# Side-chain swaps in a minibinder against a YqcC-like protein

The binder covers a surface built from both helices and loops on a YqcC-like domain-containing protein from Gammaproteobacteria. A helical stretch rich in aromatic residues and methionines supplies much of its nonpolar character, while two proline-containing loops add backbone groups and acidic side chains.

Target sequence: MALLLLAAELRAAGCGNLFAARAGQPEVLDRMQAIYSEVADQLLQLEGELRRLELWQGEAPPAEALASTEPFCVDTLTLPQWLQFIFLPRMQMMIEQEVPLPRECGIAPIAEEFFKGRGGAAELVAILEAIDQRLQRG

Starting binder sequence: SRRFRSTEERLRALLRFERMLNYVGMQAELRELIRRARREGDDELLRRAERLLRAVKEVAKDPDDREAYAEIHREFMRFLRKYQ

The two are predicted to dock like this:
């Protein structure tokens, strides 16, 4: 992970590269804490909605399914499984490690298409759209 | 500023995002294998997992390099199948 590696090097060195320049200003630090807190709350809302829709499962897929070479594990996972076992835990790891989050994810349109013609998923899609918008805002 | 994104640009950003998540996942799994190797005294697994973790970290520095991603992801999959 280029962003994870960059964050680790910045902590070890103190500063001296692109991430350190942004993180060294009080306003940038306050904004970074706000995005982590706000996205963490949105991830909790996403989990809650997956549970409400009965799309949260108790058994994890095998490790090979999680490491599929196909985009979004389309050959091994459904979208709810991808959200539960890939998106949520990996976004949570990025927040815990305080590494820069991606500026764009684009998951909401994928979810909108997956749930097309099914009632009850409007709030799930809205949560994903809010995540997309929050990441773009920075 | 305003965002005007073509379908192609949106797809590129989406796939880049996925690669970023997958690099995080590969590193997390390799760290777990390293913990197992230390616990079990498996020096071969330890050496190979640490080497691969360093390679993943290096490749992850450029999430726009799709070919490097595909190659390291295949190498990770071979490794995972051997030591799962």

The 84-residue binder initially meets the target mainly through helix 1, with further contacts from helix 3 and a salt bridge between its Arg5 and target Glu104. All structures and outcomes here are model predictions, and experiments might show something different. Each mutant is made from, and compared with, the best design so far, called the parent sequence.

(1) Arg3Leu is predicted to be tolerated, scoring about level with the parent sequence, and is not kept. Position 3 lies in the binder's N-terminal loop, where neither arginine nor leucine makes lasting contact with the target.

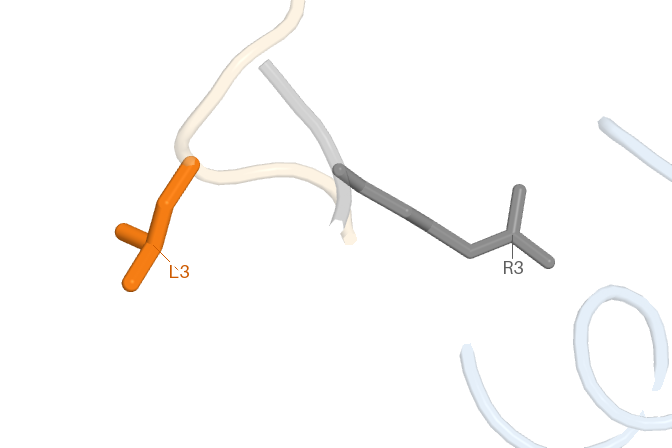
Arg3Leu, with the old binder laid onto the new pose and no target residue near enough to draw; close-ups show the old side chain in gray, the new one in orange and target residues in blue. Throughout, dashed lines are the polar contacts of just the one model drawn; a bond that most other predictions lack is treated as absent in the text.

(2) With Ala13Tyr, computed binding goes down, so alanine stays. Either side chain at this helix 1 position rests against target Glu104, but the mutant loses the salt bridge from binder Arg5 to that glutamate. The bulky ring may crowd out the charge pair.

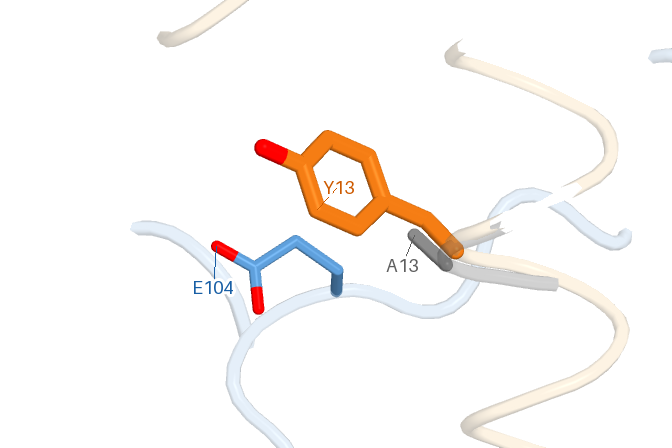
Ala13Tyr beside target Glu104.

(3) Leu21Phe scores far below the parent sequence and is dropped. From helix 1, the leucine nestles among target Trp82, Phe87, Arg90 and Met91, whereas the mutant cannot be placed reliably on the target. Since phenylalanine is also hydrophobic, the likely difficulty is fitting a larger, rigid ring into this site.

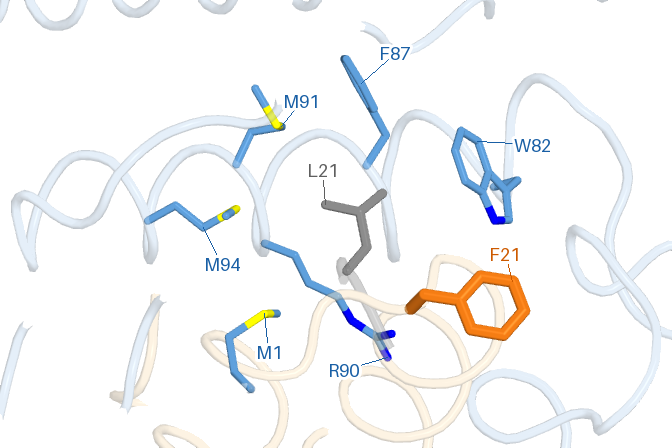
Leu21Phe laid onto the earlier design's pose, among target Trp82, Phe87, Arg90, Met91 and Met94.

(4) Leu14Ala is predicted to be advantageous and enters the parent sequence. In helix 1, alanine keeps the leucine's contacts with target Phe72 and Gly106 but no longer reaches Ile110, and neighbouring binder Leu15 now touches target Phe72 as well. A smaller side chain may let the helix settle more comfortably against that aromatic ring.

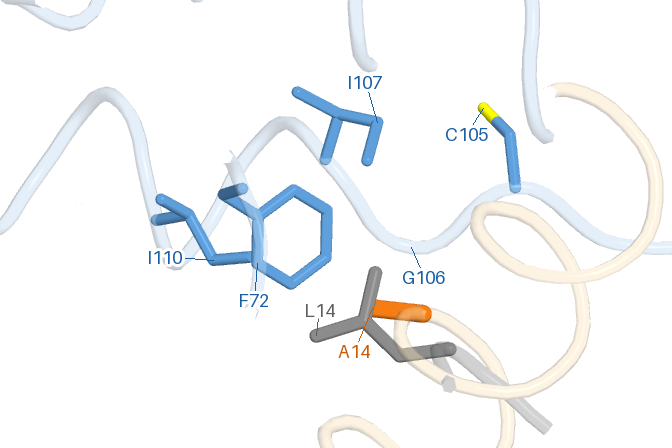
Leu14Ala with target Phe72, Gly106 and Ile110.

(5) Computed binding goes down sharply for Phe17Tyr + Val24Leu + Met77Val, and none of the swaps is retained. The binder shifts, and residue 17 loses target Phe87 and Met91 while keeping Pro102, Cys105 and Ile107. Binder residue 24 trades target Arg90 and Met93 for Pro102, and residue 77 in helix 3 still meets target Ala67. A new salt bridge from binder Arg10 to target Glu112 does not make up the loss. A hydroxyl in a nonpolar site or extra bulk at position 24 could be responsible, but the swaps are not separated.

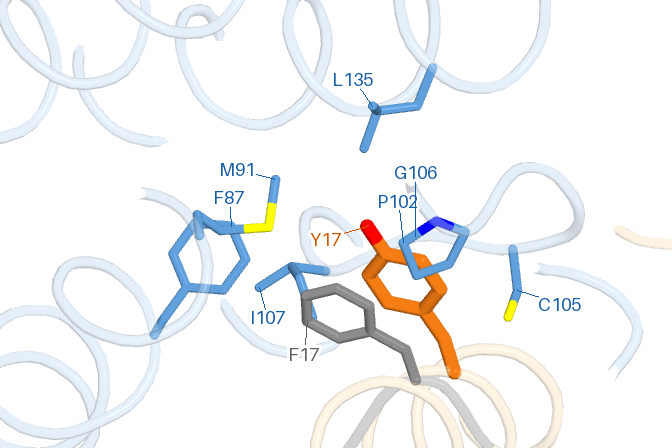
Phe17Tyr with target Phe87, Met91, Pro102, Cys105 and Ile107.

(6) Leu15Gln scores below the parent sequence and is set aside. The helix 1 leucine lies against target Pro71 and Phe72, which glutamine only grazes. In this pose, nonpolar contact with the two rings appears to be useful.

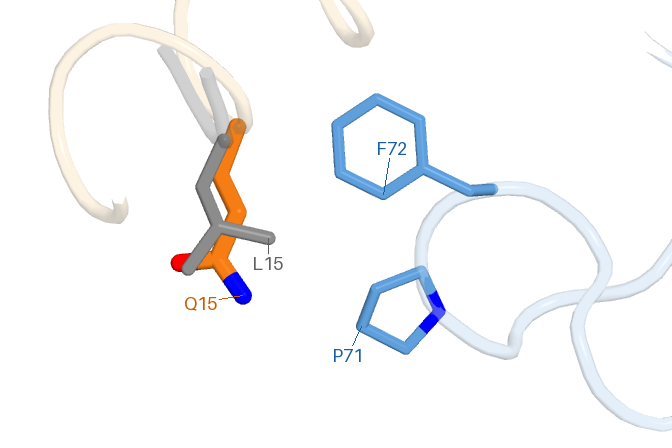
Leu15Gln next to target Pro71 and Phe72.

(7) Arg5Glu + Phe17Glu + Leu80Gln is predicted to be severely damaging and is discarded. No dependable bound arrangement emerges. Binder Glu5 puts a like charge where arginine paired with target Glu104, and binder Glu17 brings a carboxylate to the nonpolar site around target Phe87, Met91 and Ile107. Either could be costly, while binder Leu80 in helix 3 has only a glancing contact with target Ala67 to lose.

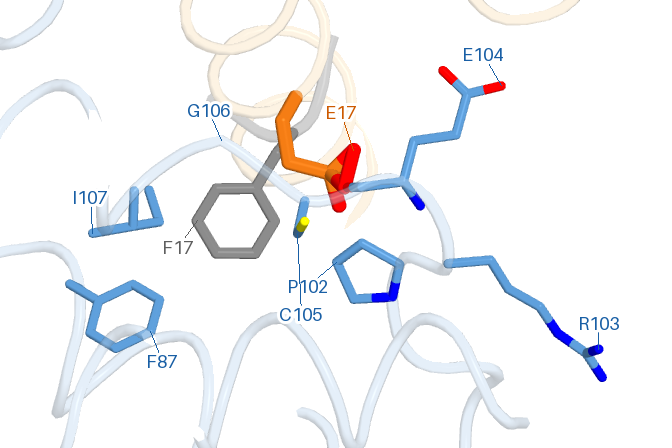
Phe17Glu with target Phe87, Pro102, Glu104, Cys105 and Ile107.

(8) For Phe17Leu + Glu18Gln + Val59Ala, computed binding goes up, and all three swaps are carried forward. The binder repositions, with Leu17 keeping target Pro102 and Cys105 and reaching Trp82 in place of Phe87, Met91 and Ile107. Binder residue 18 leaves target Pro71 and Phe72 to lie against Thr69 and hydrogen-bond to the Ser68 backbone. Binder Asn22 bonds to that backbone too, while binder Leu21 exchanges target Phe87 for Ile86 and binder Tyr69 gains target Thr69. Unlike glutamate, glutamine can donate a side-chain hydrogen bond to a backbone carbonyl, which may suit this loop. Position 59, in helix 2, has no stable target contact, though no single swap can be given the credit.

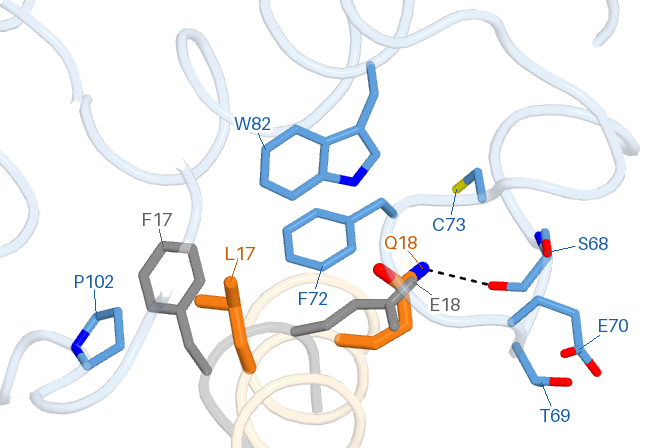
Phe17Leu and Glu18Gln with target Ser68, Thr69, Phe72, Trp82 and Pro102.

(9) Arg2His leaves computed binding essentially unchanged, and the parent sequence stands. Neither side chain at this binder loop position engages the target in a sustained way.

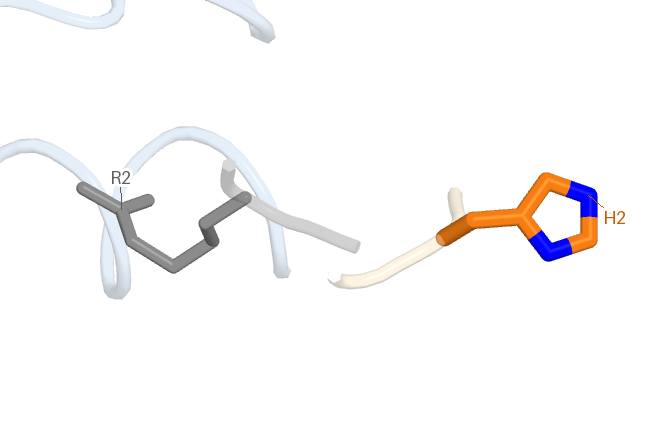
Arg2His, with the old binder laid onto the new pose and no target residue close enough to show.

(10) Arg2Tyr + Leu21Met + Val24Leu scores far below the parent sequence and is not adopted. In the parent sequence, Leu21 fits among target Trp82, Ile86, Arg90 and Met91, and binder Val24 covers target Arg90, Met93 and Met94. The mutant's placement is too uncertain to assign contacts. Because position 2 has no steady partner, the longer side chains at 21 and 24 are the likelier cause, even though both remain nonpolar.

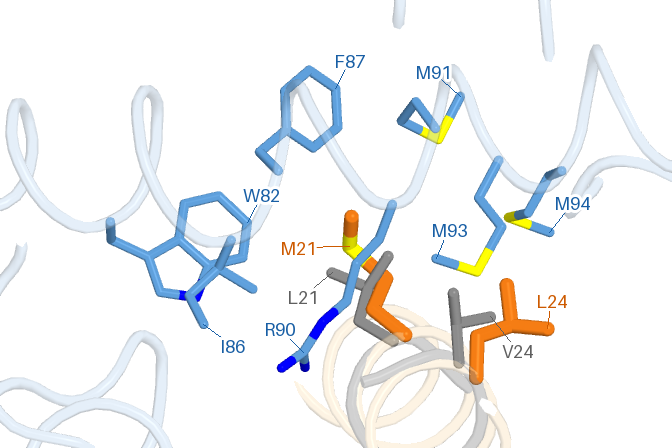
Leu21Met and Val24Leu with target Trp82, Ile86, Arg90, Met91, Met93 and Met94.

(11) Leu21Val + Val24Ala + His73Ser is predicted to be highly damaging and is also left behind. Again no trustworthy complex is modelled. The first two swaps shrink the side chains facing the target helix around Arg90, and the third removes a helix 3 histidine that touches target Thr69 and hydrogen-bonds to the Ala67 backbone. An underfilled interface is a plausible explanation, but the share of each swap is unknown.

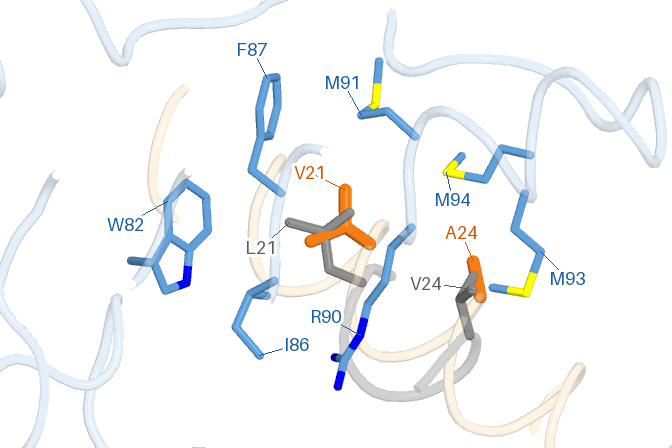
Leu21Val and Val24Ala with target Trp82, Ile86, Arg90, Met91, Met93 and Met94.

(12) With Arg2Gln + Arg3Met + Gln18Pro, computed binding goes down steeply, and the parent sequence is retained. The two binder loop positions still have no regular contact. Residue 18 moves from target Ser68 and Thr69 to Pro71 and Phe72 as the binder shifts, and both it and binder Asn22 lose their hydrogen bonds to target Ser68. Binder Leu17 gives up target Trp82 for Phe87 and Ile107. Proline is the probable cause, since it lacks glutamine's amide group and tends to distort a helix.

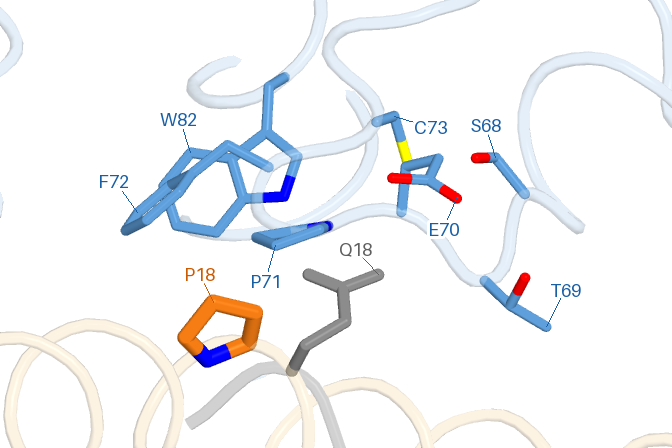
Gln18Pro with target Ser68, Thr69, Pro71, Phe72 and Trp82.

(13) Arg2His + Leu17Ala + Gly25Asn scores far below the parent sequence and goes no further. The mutant has no well-defined position on the target. Arg2His is tolerated alone, which points toward the two helix 1 swaps. Alanine is probably too short to replace the leucine against target Trp82, Pro102 and Cys105, and asparagine adds bulk where binder Gly25 just brushes target Arg90.

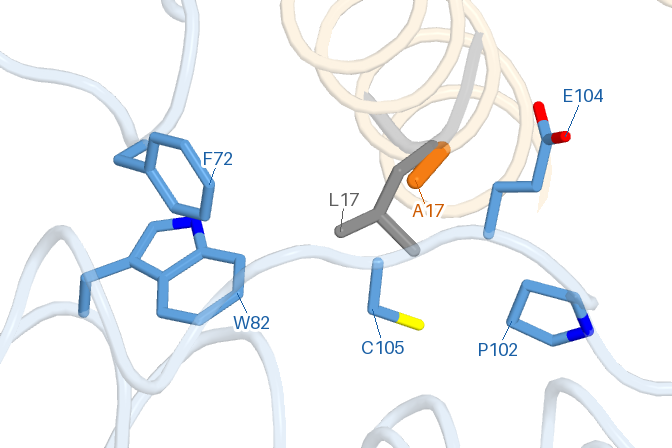
Leu17Ala laid onto the earlier design's pose, with target Phe72, Trp82, Pro102 and Cys105.

(14) Leu80Met is predicted to be tolerated, with no clear gain, so leucine remains. The leucine in helix 3 touches target Ala63, whereas methionine finds no steady partner. This contact therefore seems to contribute little.

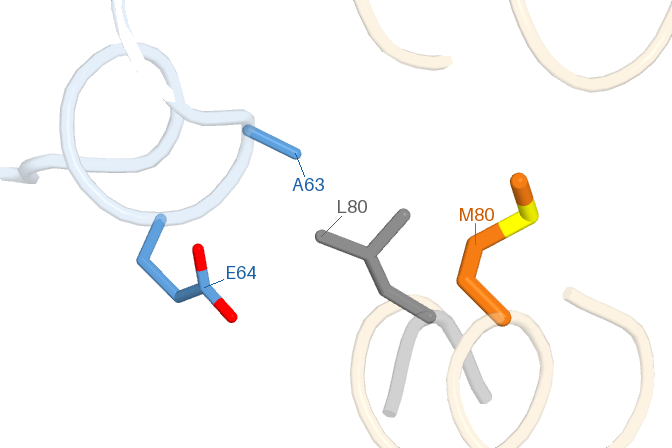
Leu80Met near target Ala63 and Glu64.

(15) Arg3Tyr scores about the same as the parent sequence and is not taken up. Like arginine and leucine at this binder loop position, tyrosine forms no persistent contact with the target.

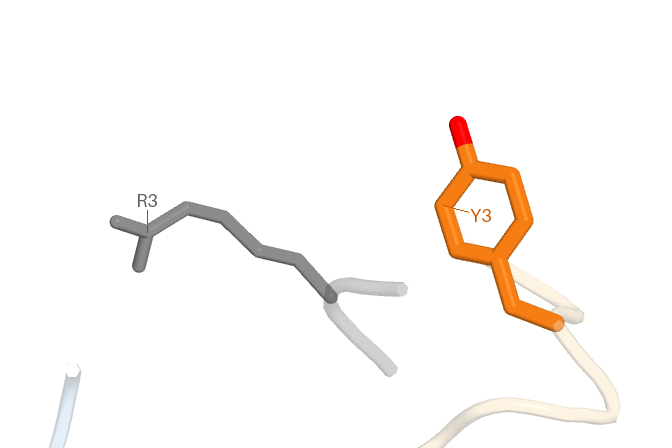
Arg3Tyr, with the old binder laid onto the new pose and no target residue within drawing range.

(16) Leu17Phe + Glu32Ala + Ala70Phe is predicted to be damaging, and the parent sequence is unchanged. The restored binder Phe17 keeps the leucine's partners and adds target Phe72, Phe87 and Ile107. Binder Phe70 in helix 3 newly reaches target Thr69, binder Gln18 gains target Pro71, and position 32 in helix 1 stays out of steady contact. These added contacts do not explain the decline.

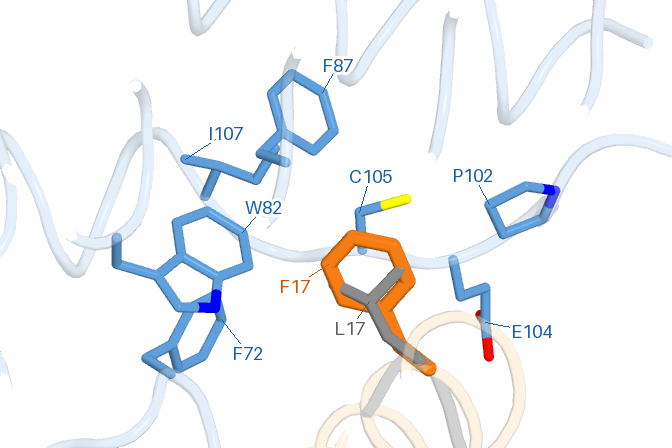
Leu17Phe with target Phe72, Trp82, Phe87, Pro102, Cys105 and Ile107.

(17) Leu15Gln + Tyr69Phe + Ile72Val scores above the parent sequence and replaces it. Binder residue 15 still rests on target Pro71. In helix 3, binder residue 69 keeps target Thr69 after losing its hydroxyl, and binder residue 72 has no stable target contact before or after. The visible change is at binder Gln18, which gains target Pro71 and moves its backbone partner from target Ser68 to Phe72. This rearrangement may underlie the gain, though it cannot be traced to one swap. Leu15Gln alone is damaging in mutant 6, but there the leucine also touches target Phe72. That contact disappears in mutant 8, so replacing the leucine may now cost less.

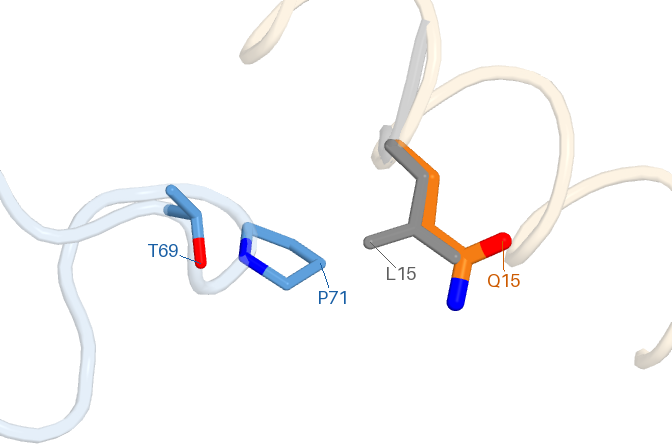
Leu15Gln with target Thr69 and Pro71.

(18) Computed binding goes down greatly with Gln18His, so glutamine is kept. In the parent sequence it lies against target Thr69 and Pro71 and hydrogen-bonds to both Trp82 and the Phe72 backbone, whereas the mutant yields no credible docked structure. Histidine can also donate and accept hydrogen bonds, but its ring probably cannot match the reach and geometry of the flexible amide.

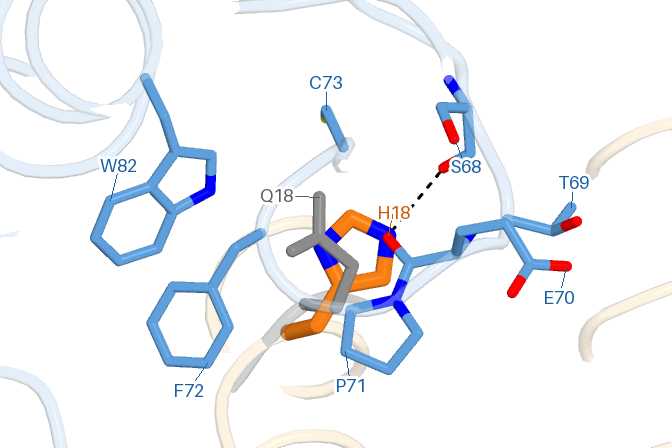
Gln18His with target Thr69, Pro71, Phe72 and Trp82.

(19) Gln15Leu + Leu17Ile + Phe69Tyr scores below the parent sequence and is rejected. The two reversions preserve their contacts with target Pro71 and Thr69, while binder Ile17 keeps target Pro102 and Cys105 but loses Trp82. Binder Gln18 leaves target Pro71 and regains its bond to the Ser68 backbone. Isoleucine branches closer to the main chain and may fit less well than leucine, although undoing part of mutant 17 could equally matter.

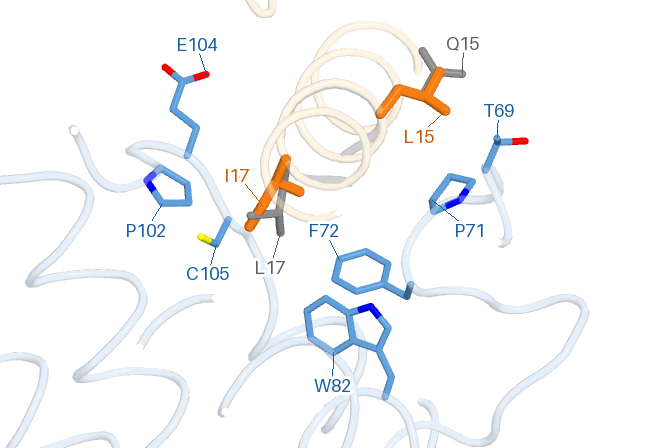
Leu17Ile and Gln15Leu with target Pro71, Phe72, Trp82, Pro102 and Cys105.

The best design overall is mutant 17, whose computed binding is far above that of the starting design and whose interface is predicted with confidence. It carries Leu14Ala + Leu15Gln + Phe17Leu + Glu18Gln + Val59Ala + Tyr69Phe + Ile72Val.

Final binder sequence: SRRFRSTEERLRAAQRLQRMLNYVGMQAELRELIRRARREGDDELLRRAERLLRAVKEAAKDPDDREAFAEVHREFMRFLRKYQ

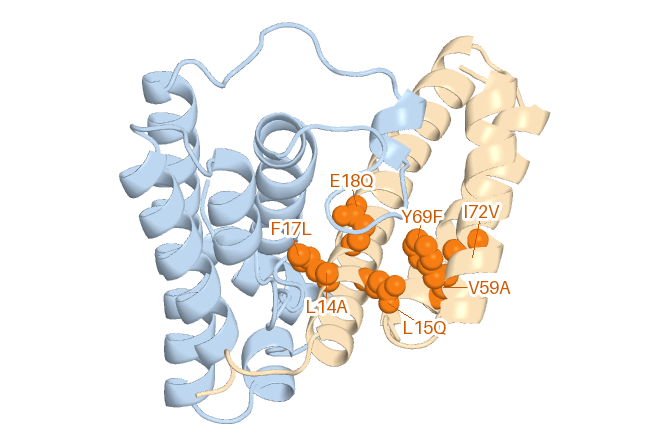
The whole final complex, with the target in pale blue, the binder in pale orange and the side chains that differ from the start as orange spheres.

Against this target, the predictions favor a helix 1 face of closely fitted aliphatic side chains. Binder Leu21 sits among target Trp82, Ile86, Arg90 and Met91, binder Val24 against target Arg90, Met93 and Met94, and binder Leu17 against target Trp82, Pro102 and Cys105. They also favor small residues at binder positions 13 and 14, and a glutamine at 18 that can hydrogen-bond to the target's loop backbone and Trp82. Around this core, the best design pairs its Arg5 and Arg81 with target Glu104 and Glu64, bonds its Asn22 and His73 to the target backbone at Ser68 and Ala67, and rests its Phe69 on target Thr69. Binder positions 2, 3 and 80 accept the single swaps tried, and the preference at 15 seems to depend on the surrounding sequence and pose.

The clearest things to avoid in the binder, each predicted to be damaging alone, are tyrosine at 13, histidine at 18 and phenylalanine at 21. Combined mutants argue less directly against proline at 18, a charged, hydroxyl-bearing or very small side chain at 17, and resizing 21 or 24 in either direction. Overall, the predictions favor fitted shape and well-placed hydrogen bonds over added hydrophobic bulk.